The target is a bacterial protein of the bacteriocin-protection, YdeI or OmpD-associated family, and the binder is an 88-residue minibinder.

Target sequence: METKDGKQAIYAMSRMEWRRWLEQNSQTERSVWLILYHKKSTVQSVNVNDATEEALCFGWIDSLCKKRDAESYYLTFSPRNPKRSKWSKPNIERAEKMIEQGLMTIQGQRLIDVAKSTGKWELVL

Starting binder: QPEFSAEEERRLAREFFRRKYSGYPPRIREKMDRFFFGDDEDSDEEIYVSADAAPDAEREDVEAYREFLGYYDDDGPDEFEEALARLR

Backbone model:
């Protein structure tokens, strides 16, 4: 099992594999590094935007990237803190897409509802 | 047909991206350069790619980092390969 800075680092070949990890772990784990490969690598991986979308479905957000090697990097995912985290326009749009596609879970929807009720859901027209 | 060596392609790719992103502040350009083209060590370079999670001081740079990261991650025309083809 790979680790980075004392935390688990995992690899997902596809958004489906990443979603399965989130289904199994998102309510018990505090944080994870996801390993992503550049599009020119021969190693297949979930891409960053798909990974962000799936994480939002489970109430998780991405944050910090760190270099791994010439073809890959780490991206931290962790649960959104509903009391401190503001929703940016790109993530609002991603969450709305996931709701429309029927992929949003109860865990993700709760955080959206809290954000709407506390003024942290700022959709600019 | 004769092509650039791997080392030459890396140098050309680095120069191509410096020109493509020349409109960003030097601090961003230099950080992205080290992140993607740096001298090969496990660098401790860190970038924030979500405004939702970034410290206030880093938040305004997020969109630039996300755009650069998307070029390397997402499907689409490979602008560098197209530029390289024009050098023949």
């Amino acid at each position: 099992m790979e680790t980075k800075d004392g935390k688990q680092a995992i690899y997902a070949m596809s958004r489906m594999e990443w979603r399965r990890w989130l289904e199994q772990n998102s309510q018990t784990e505090r944080s994870v590094w996801l390993i992503l490969y550049h599009k020119k690598s021969t190693v297949q991986s979930v891409n960053v935007n798909d990974a962000t979308e799936e994480a939002l479905c489970f109430g998780w957000i991405d944050s910090l990237c760190k270099k791994r090697d010439a073809e890959s990097y780490y991206l931290t995912f962790s649960p959104r803190n509903p009391k401190r985290s503001k929703w940016s326009k790109p993530n609002i749009e991603r969450a709305e897409k996931m709701i429309e596609q029927g992929l949003m879970t109860i865990q993700g929807q709760r955080l959206i509802d809290v954000a709407k009720s506390t003024g942290k859901w700022e959709l600019v027209l | 047909q004769p092509e650039f060596s791997a080392e030459e392609e890396r140098r050309l790719a680095r120069e191509f991206f410096r020109r493509k992103y020349s409109g960003y502040p030097p601090r961003i350009r230099e950080k992205m350069d080290r992140f993607f083209f740096g001298d090969d060590e496990d660098s401790d370079e860190e970038i924030y790619v979500s405004a939702d999670a970034a410290p206030d001081a880093e938040r305004e740079d997020v969109e630039a980092y996300r755009e650069f990261l998307g070029y390397y991650d997402d499907d689409g025309p490979d602008e560098f390969e197209e530029a390289l083809a024009r050098l023949r």

The site centres on a target strand running from Ile61 to Lys67, which pairs with a binder strand and is flanked by helices and lysine-bearing loops. All structures here are computed, and whether binding rises or falls is a prediction that no measurement has confirmed. Each candidate is compared with the working design, the best so far, and substitutions are always in the binder.

Binder Phe35 lies against target Cys65, Lys66, Lys67 and Tyr73, Glu46 forms a salt bridge with target Lys66, and Ser50 hydrogen-bonds to the target's Asp62 backbone. Would Phe35Tyr, Glu46Leu and Ser50Arg be a step backward? Yes, predicted binding worsens greatly. The model finds no reliable placement for this binder, so we cannot assign blame.

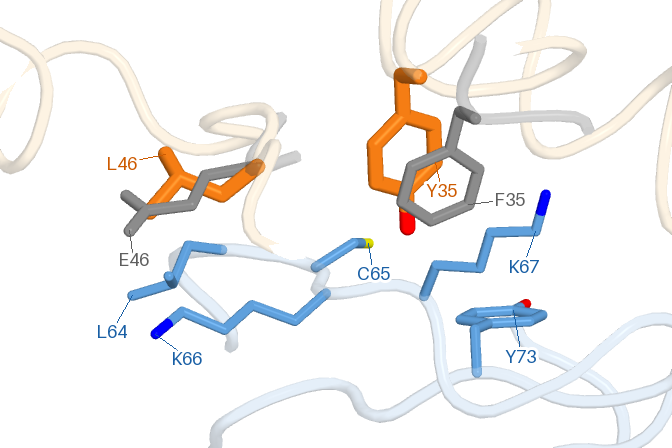
Phe35Tyr and Glu46Leu near target Leu64 to Lys67 and Tyr73, with old side chains gray, new ones orange and target residues blue. Each close-up shows one of several predicted models, with close polar atoms joined by dashes; the text goes by what most predictions agree on, which may be fewer bonds.

Binder Arg66 hydrogen-bonds to target Asn49 and Thr52 and pairs with target Asp62. Leu69 rests against target Val48 and Tyr73, while Phe80 grazes target Lys40. Is the Arg66Gln, Leu69Val, Phe80Met variant a stronger binder? No, it is predicted to be weaker. Gln66 and Met80 hold no lasting contact, and Val69 scarcely reaches its partners. Losing both charge and reach probably loosens this helix.

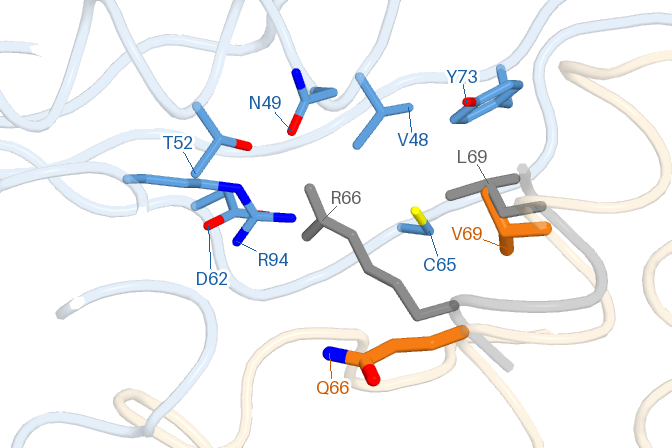
Arg66Gln and Leu69Val near target Val48, Asn49, Thr52, Asp62 and Tyr73.

Return to binder Ser50 and its bond to the target's Asp62 backbone. Will the target be held less tightly after Ser50Asn? No, more tightly, by the prediction. Asparagine keeps that bond and adds hydrogen bonds to the side chains of target Asp62 and Asn91. Its longer amide seems to reach partners that serine cannot. Asn50 enters the working design.

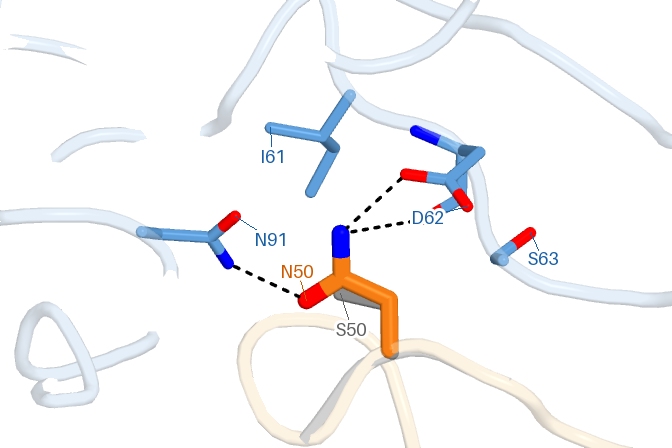
Ser50Asn among target Ile61, Asp62, Ser63 and Asn91.

Binder Asp56 has no lasting contact with the target. Does Asp56Glu hurt? No, it is computed to be essentially neutral. Glutamate finds no partner either, and we keep Asp56.

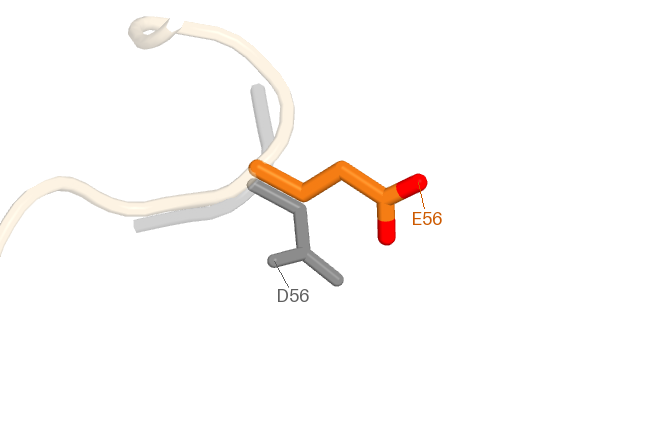
Asp56Glu, with no target residue close enough to draw.

Binder Asn50 now links target Asp62 and Asn91. Does Asn50Lys bind better or worse? Worse; predicted binding drops. Lysine lies along target Ile61 and Ser63 and bonds to target Ser85, but asparagine's hydrogen bonds vanish, as does the salt bridge from binder Asp52 to target Arg80. A positive charge near an aspartate looks tempting, yet this one is apparently too long to fit the network.

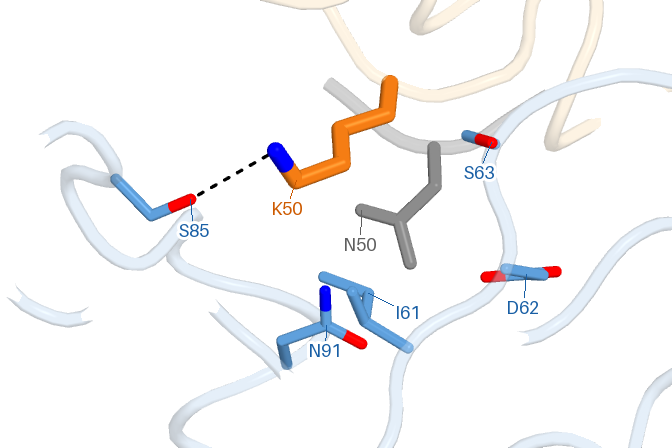
Asn50Lys near target Asp62, Ser63, Ser85 and Asn91.

Start again from Asn50 and those same bonds. What does Asn50Val do to the strength of the complex? It weakens it greatly in the model. Valine touches target Asp62 and Ser63, but its side chain cannot hydrogen-bond, and mere contact seems a poor replacement.

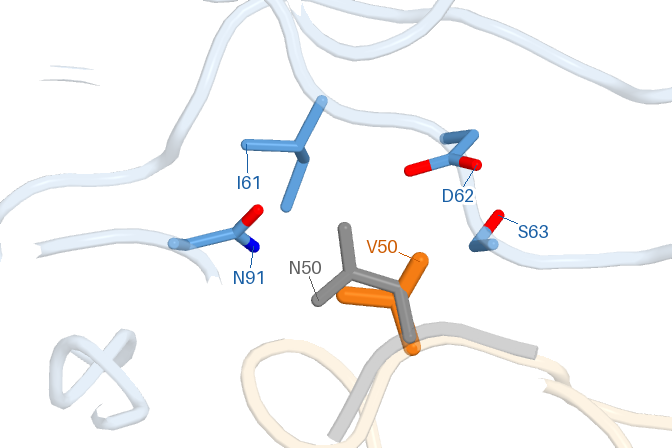
Asn50Val beside target Asp62, Ser63 and Asn91.

Binder Phe36 leans on target His38, Val49 pairs backbones with target Ser63 and touches target Cys65, and Arg66 engages target Asn49, Thr52 and Asp62. Would Phe36Asp, Val49Lys and Arg66Tyr set us back? Yes, predicted binding falls steeply, and no trustworthy arrangement emerges. Charging two hydrophobic contacts while removing a salt bridge could explain it, though the effects cannot be separated.

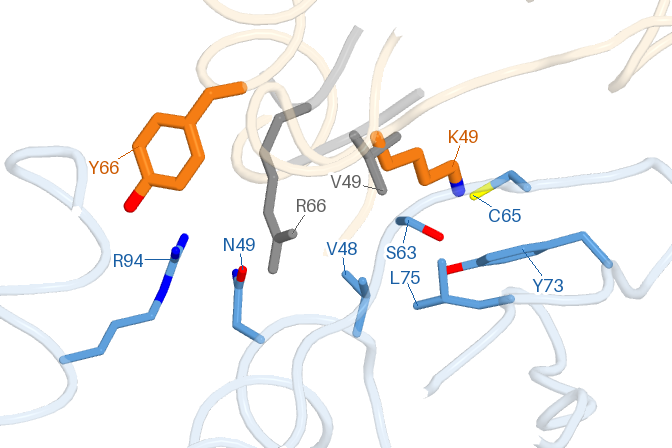
Arg66Tyr and Val49Lys laid onto the earlier design's pose, near target Asn49, Ser63, Cys65 and Arg94.

Binder Arg34 only brushes target Lys67. Is Arg34Gln a stronger binder? No, it is expected to bind about as well. Glutamine makes no lasting contact, suggesting that this position matters little. Arg34 stays.

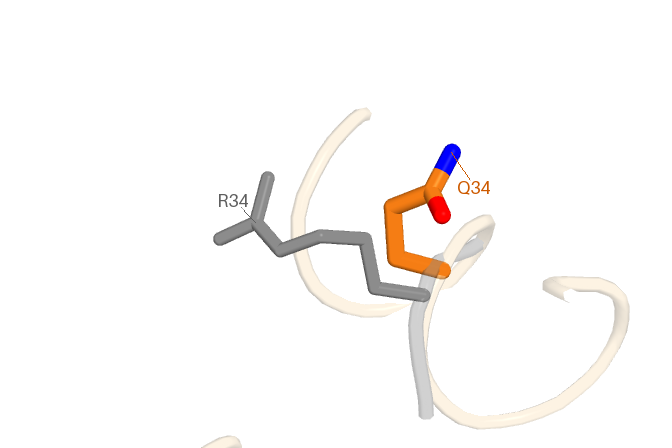
Arg34Gln, with no target residue within drawing range.

Binder Tyr48 covers target Leu64, and Asp73 hydrogen-bonds to target His38 and Tyr73. Will the grip loosen after Tyr48Thr and Asp73Asn? No, it is predicted to tighten. Thr48 hardly touches the strand, while Asn73 bonds to the backbone of target Tyr37 and Val48. An amide can donate hydrogen bonds as well as accept them, which may suit this spot, although neither change is tested alone. Both join the working design.

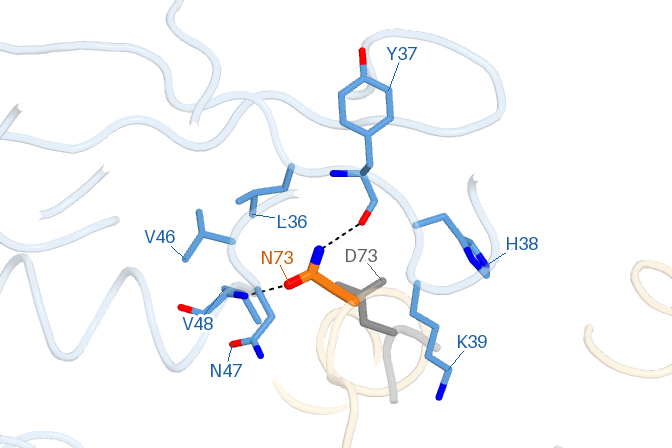
Asp73Asn near target Tyr37, His38, Asn47 and Val48.

Binder Asp74 hydrogen-bonds to target Asn49. Does Asp74Gly harm binding? No, the prediction is about level. Glycine gives up the bond and just skims target Lys39, so that bond appears dispensable. We retain Asp74.

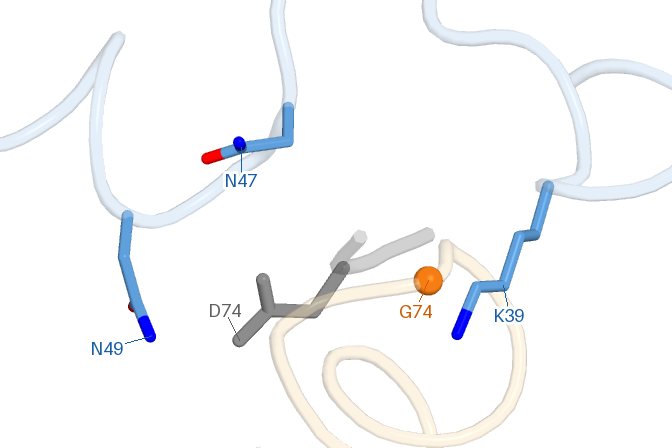
Asp74Gly near target Lys39, Asn47 and Asn49.

Binder Glu46 pairs with target Lys66, and Glu81 with target Lys40. Asp52 forms a salt bridge with target Arg80, touches target Trp87, and hydrogen-bonds to target Ser85, Ser88 and Asn91. Is binding better or worse with Glu46Met, Asp52Asn and Glu81Val? Far worse, as modelled. Met46 still lies against the strand, but Asn52 keeps only the Ser85 bond and Val81 loses contact. Stripping negative charge opposite basic residues is the likely cost, with Asp52 a suspect rather than a proven cause.

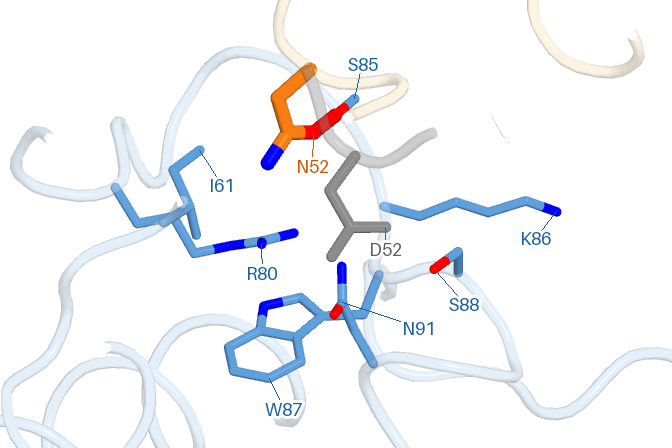
Asp52Asn among target Arg80, Ser85, Trp87, Ser88 and Asn91.

Binder Glu45 grazes target Cys65 to Lys67, Thr48 target Ser63 and Leu64, and Gly70 target Val48. What do Glu45Val, Thr48Tyr and Gly70Glu do to the complex? They are predicted to strengthen it. Val45 pairs its backbone with target Lys67, perhaps because valine favors an extended conformation. The restored Tyr48 covers target Leu64 again, and Glu70 touches target Asn49 and forms a salt bridge with target Arg94. Any of these may contribute, and all are carried forward.

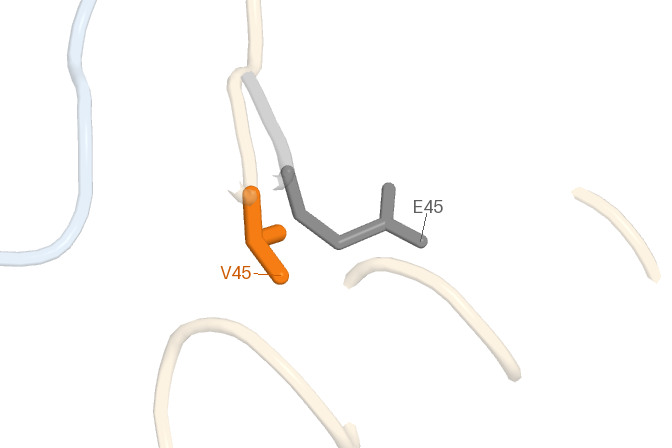
Glu45Val, with no target residue near enough to be shown.

Binder Asp42 makes only glancing contact with target Lys67. Would Asp42Glu be a step backward? Yes, predicted binding worsens. Glu42 has no lasting partner, and the backbone bond from binder Val45 to target Lys67 disappears. Even a conservative change may reshape the loop leading into the strand.

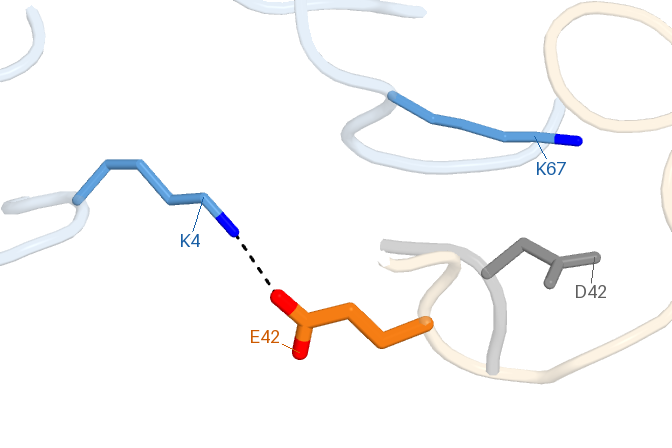
Asp42Glu near target Lys4 and Lys67.

Binder Glu70 pairs with target Arg94, Asn73 now bonds to target His38 and the Lys39 backbone, and Asp74 bonds through its backbone to target Lys39. Do Glu70Asn, Asn73Ser and Asp74Ala make a stronger binder? No, a much weaker one is predicted. Asn70 bonds to target Asn49 but forfeits the salt bridge, while Ser73 and Ala74 scarcely touch the target. Since glycine was tolerated at 74 earlier, the other two changes are likelier causes.

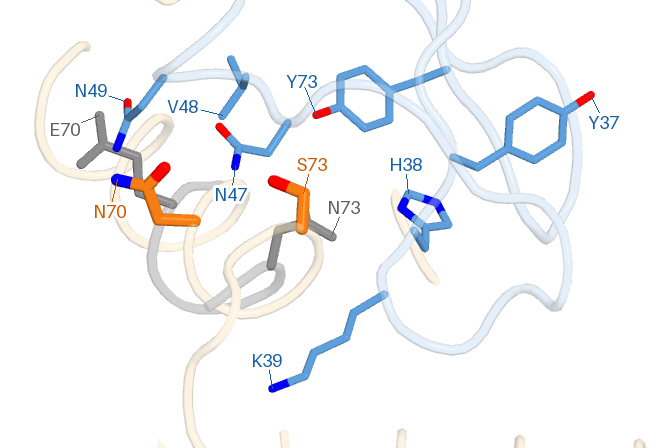
Asn73Ser and Glu70Asn near target His38, Lys39, Val48 and Asn49.

Binder Val45 pairs with the target's Lys67 backbone, and Asn50 bonds to target Asp62 and Asn91. Will the target be held less tightly after Val45Gly and Asn50Met? Yes, far less tightly in the model. Flexible Gly45 loses the pairing, and Met50 touches asparagine's partners without hydrogen-bonding to them. The latter echoes Asn50Val, though both changes may count.

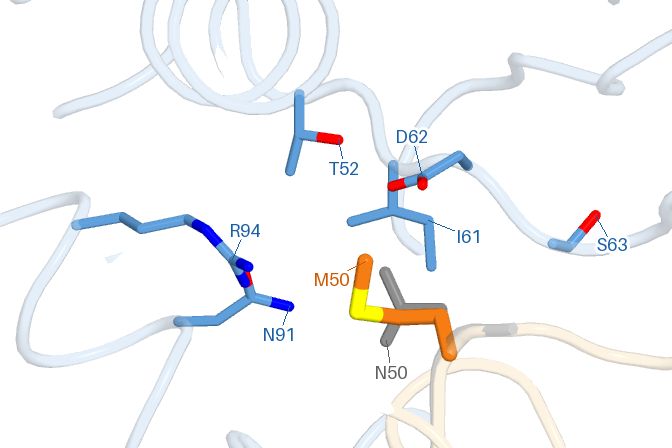
Asn50Met near target Asp62, Ser63, Asn91 and Arg94.

Take binder Val45 again, paired with target Lys67, along with Glu70 and its bridge to target Arg94. Do Val45Glu and Glu70Ile hurt? Yes, predicted binding suffers badly. Both new residues merely skim the target, and the backbone bond and salt bridge are gone. This suggests that at least one of those interactions matters.

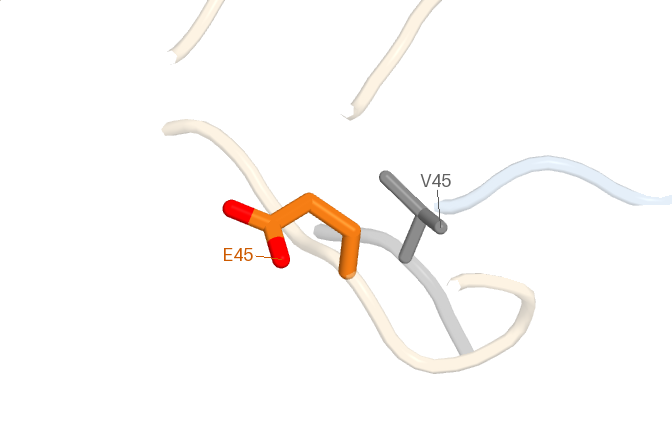
Val45Glu, with no target residue close enough to appear.

Binder Ala53 nestles against target Ile61 and Ser63. Does Ala53Glu bind better or worse? Worse, according to the prediction. Glutamate touches the same residues without gaining a charged partner, and binder Val45 loses its bond to target Lys67. Crowding may shift the strand, but the local contacts do not settle it.

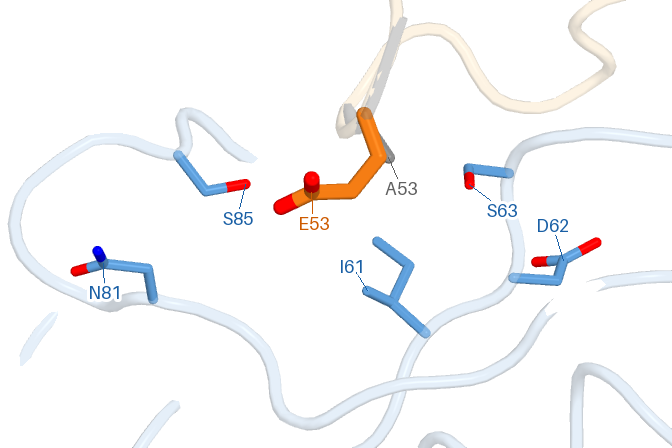
Ala53Glu near target Ile61, Asp62 and Ser63.

Binder Glu46 lies against target Leu64 and Lys66, and Leu69 against target Val48 and Tyr73. What do Glu46Trp and Leu69Trp do to the complex? They weaken it sharply, as computed. Trp46 keeps the same neighbors and Trp69 also reaches target Leu36, Cys65 and Leu75, yet binder Phe35 and Phe36 lose their hold on target Lys67 and His38, respectively. The added bulk probably displaces existing contacts.

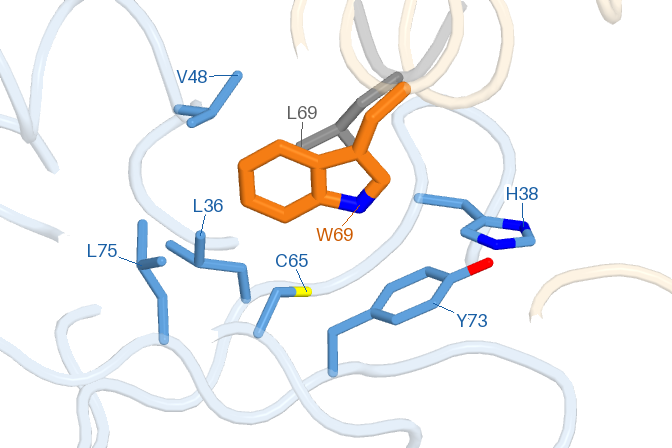
Leu69Trp among target Leu36, Val48, Cys65, Tyr73 and Leu75.

The best design overall carries Glu45Val, Ser50Asn, Gly70Glu and Asp73Asn. It is predicted to bind far better than the starting binder, with a confidently modelled interface.

Final binder: QPEFSAEEERRLAREFFRRKYSGYPPRIREKMDRFFFGDDEDSDVEIYVNADAAPDAEREDVEAYREFLEYYNDDGPDEFEEALARLR

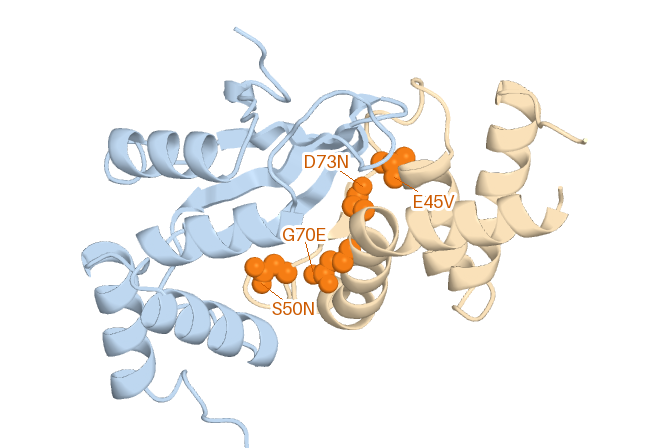
The final complex, with the target pale blue, the binder pale orange and side chains that differ from the start as orange spheres.

So what does this target want? The predictions favor backbone pairing from binder Val45, Ile47 and Val49 to target Lys67, Cys65 and Ser63. Around it sit hydrophobic side chains: binder Phe35 against target Cys65 and Tyr73, Phe36 against target His38, and the medium-sized Leu69 against target Val48 and Tyr73.

The clearest preference is for asparagine at binder position 50, linking target Asp62 and Asn91. With evidence only from combined substitutions, the predictions also favor binder Asn73 by target His38, and complementary charges: binder Asp52 to target Arg80, Arg66 to target Asp62, and Glu70 to target Arg94.

Binder positions 34, 56 and 74 tolerate the changes tried. The predictions argue against long basic or nonpolar side chains at 50, glutamate in place of Asp42 or Ala53, tryptophans at 46 and 69 together, and stripping away the salt bridges.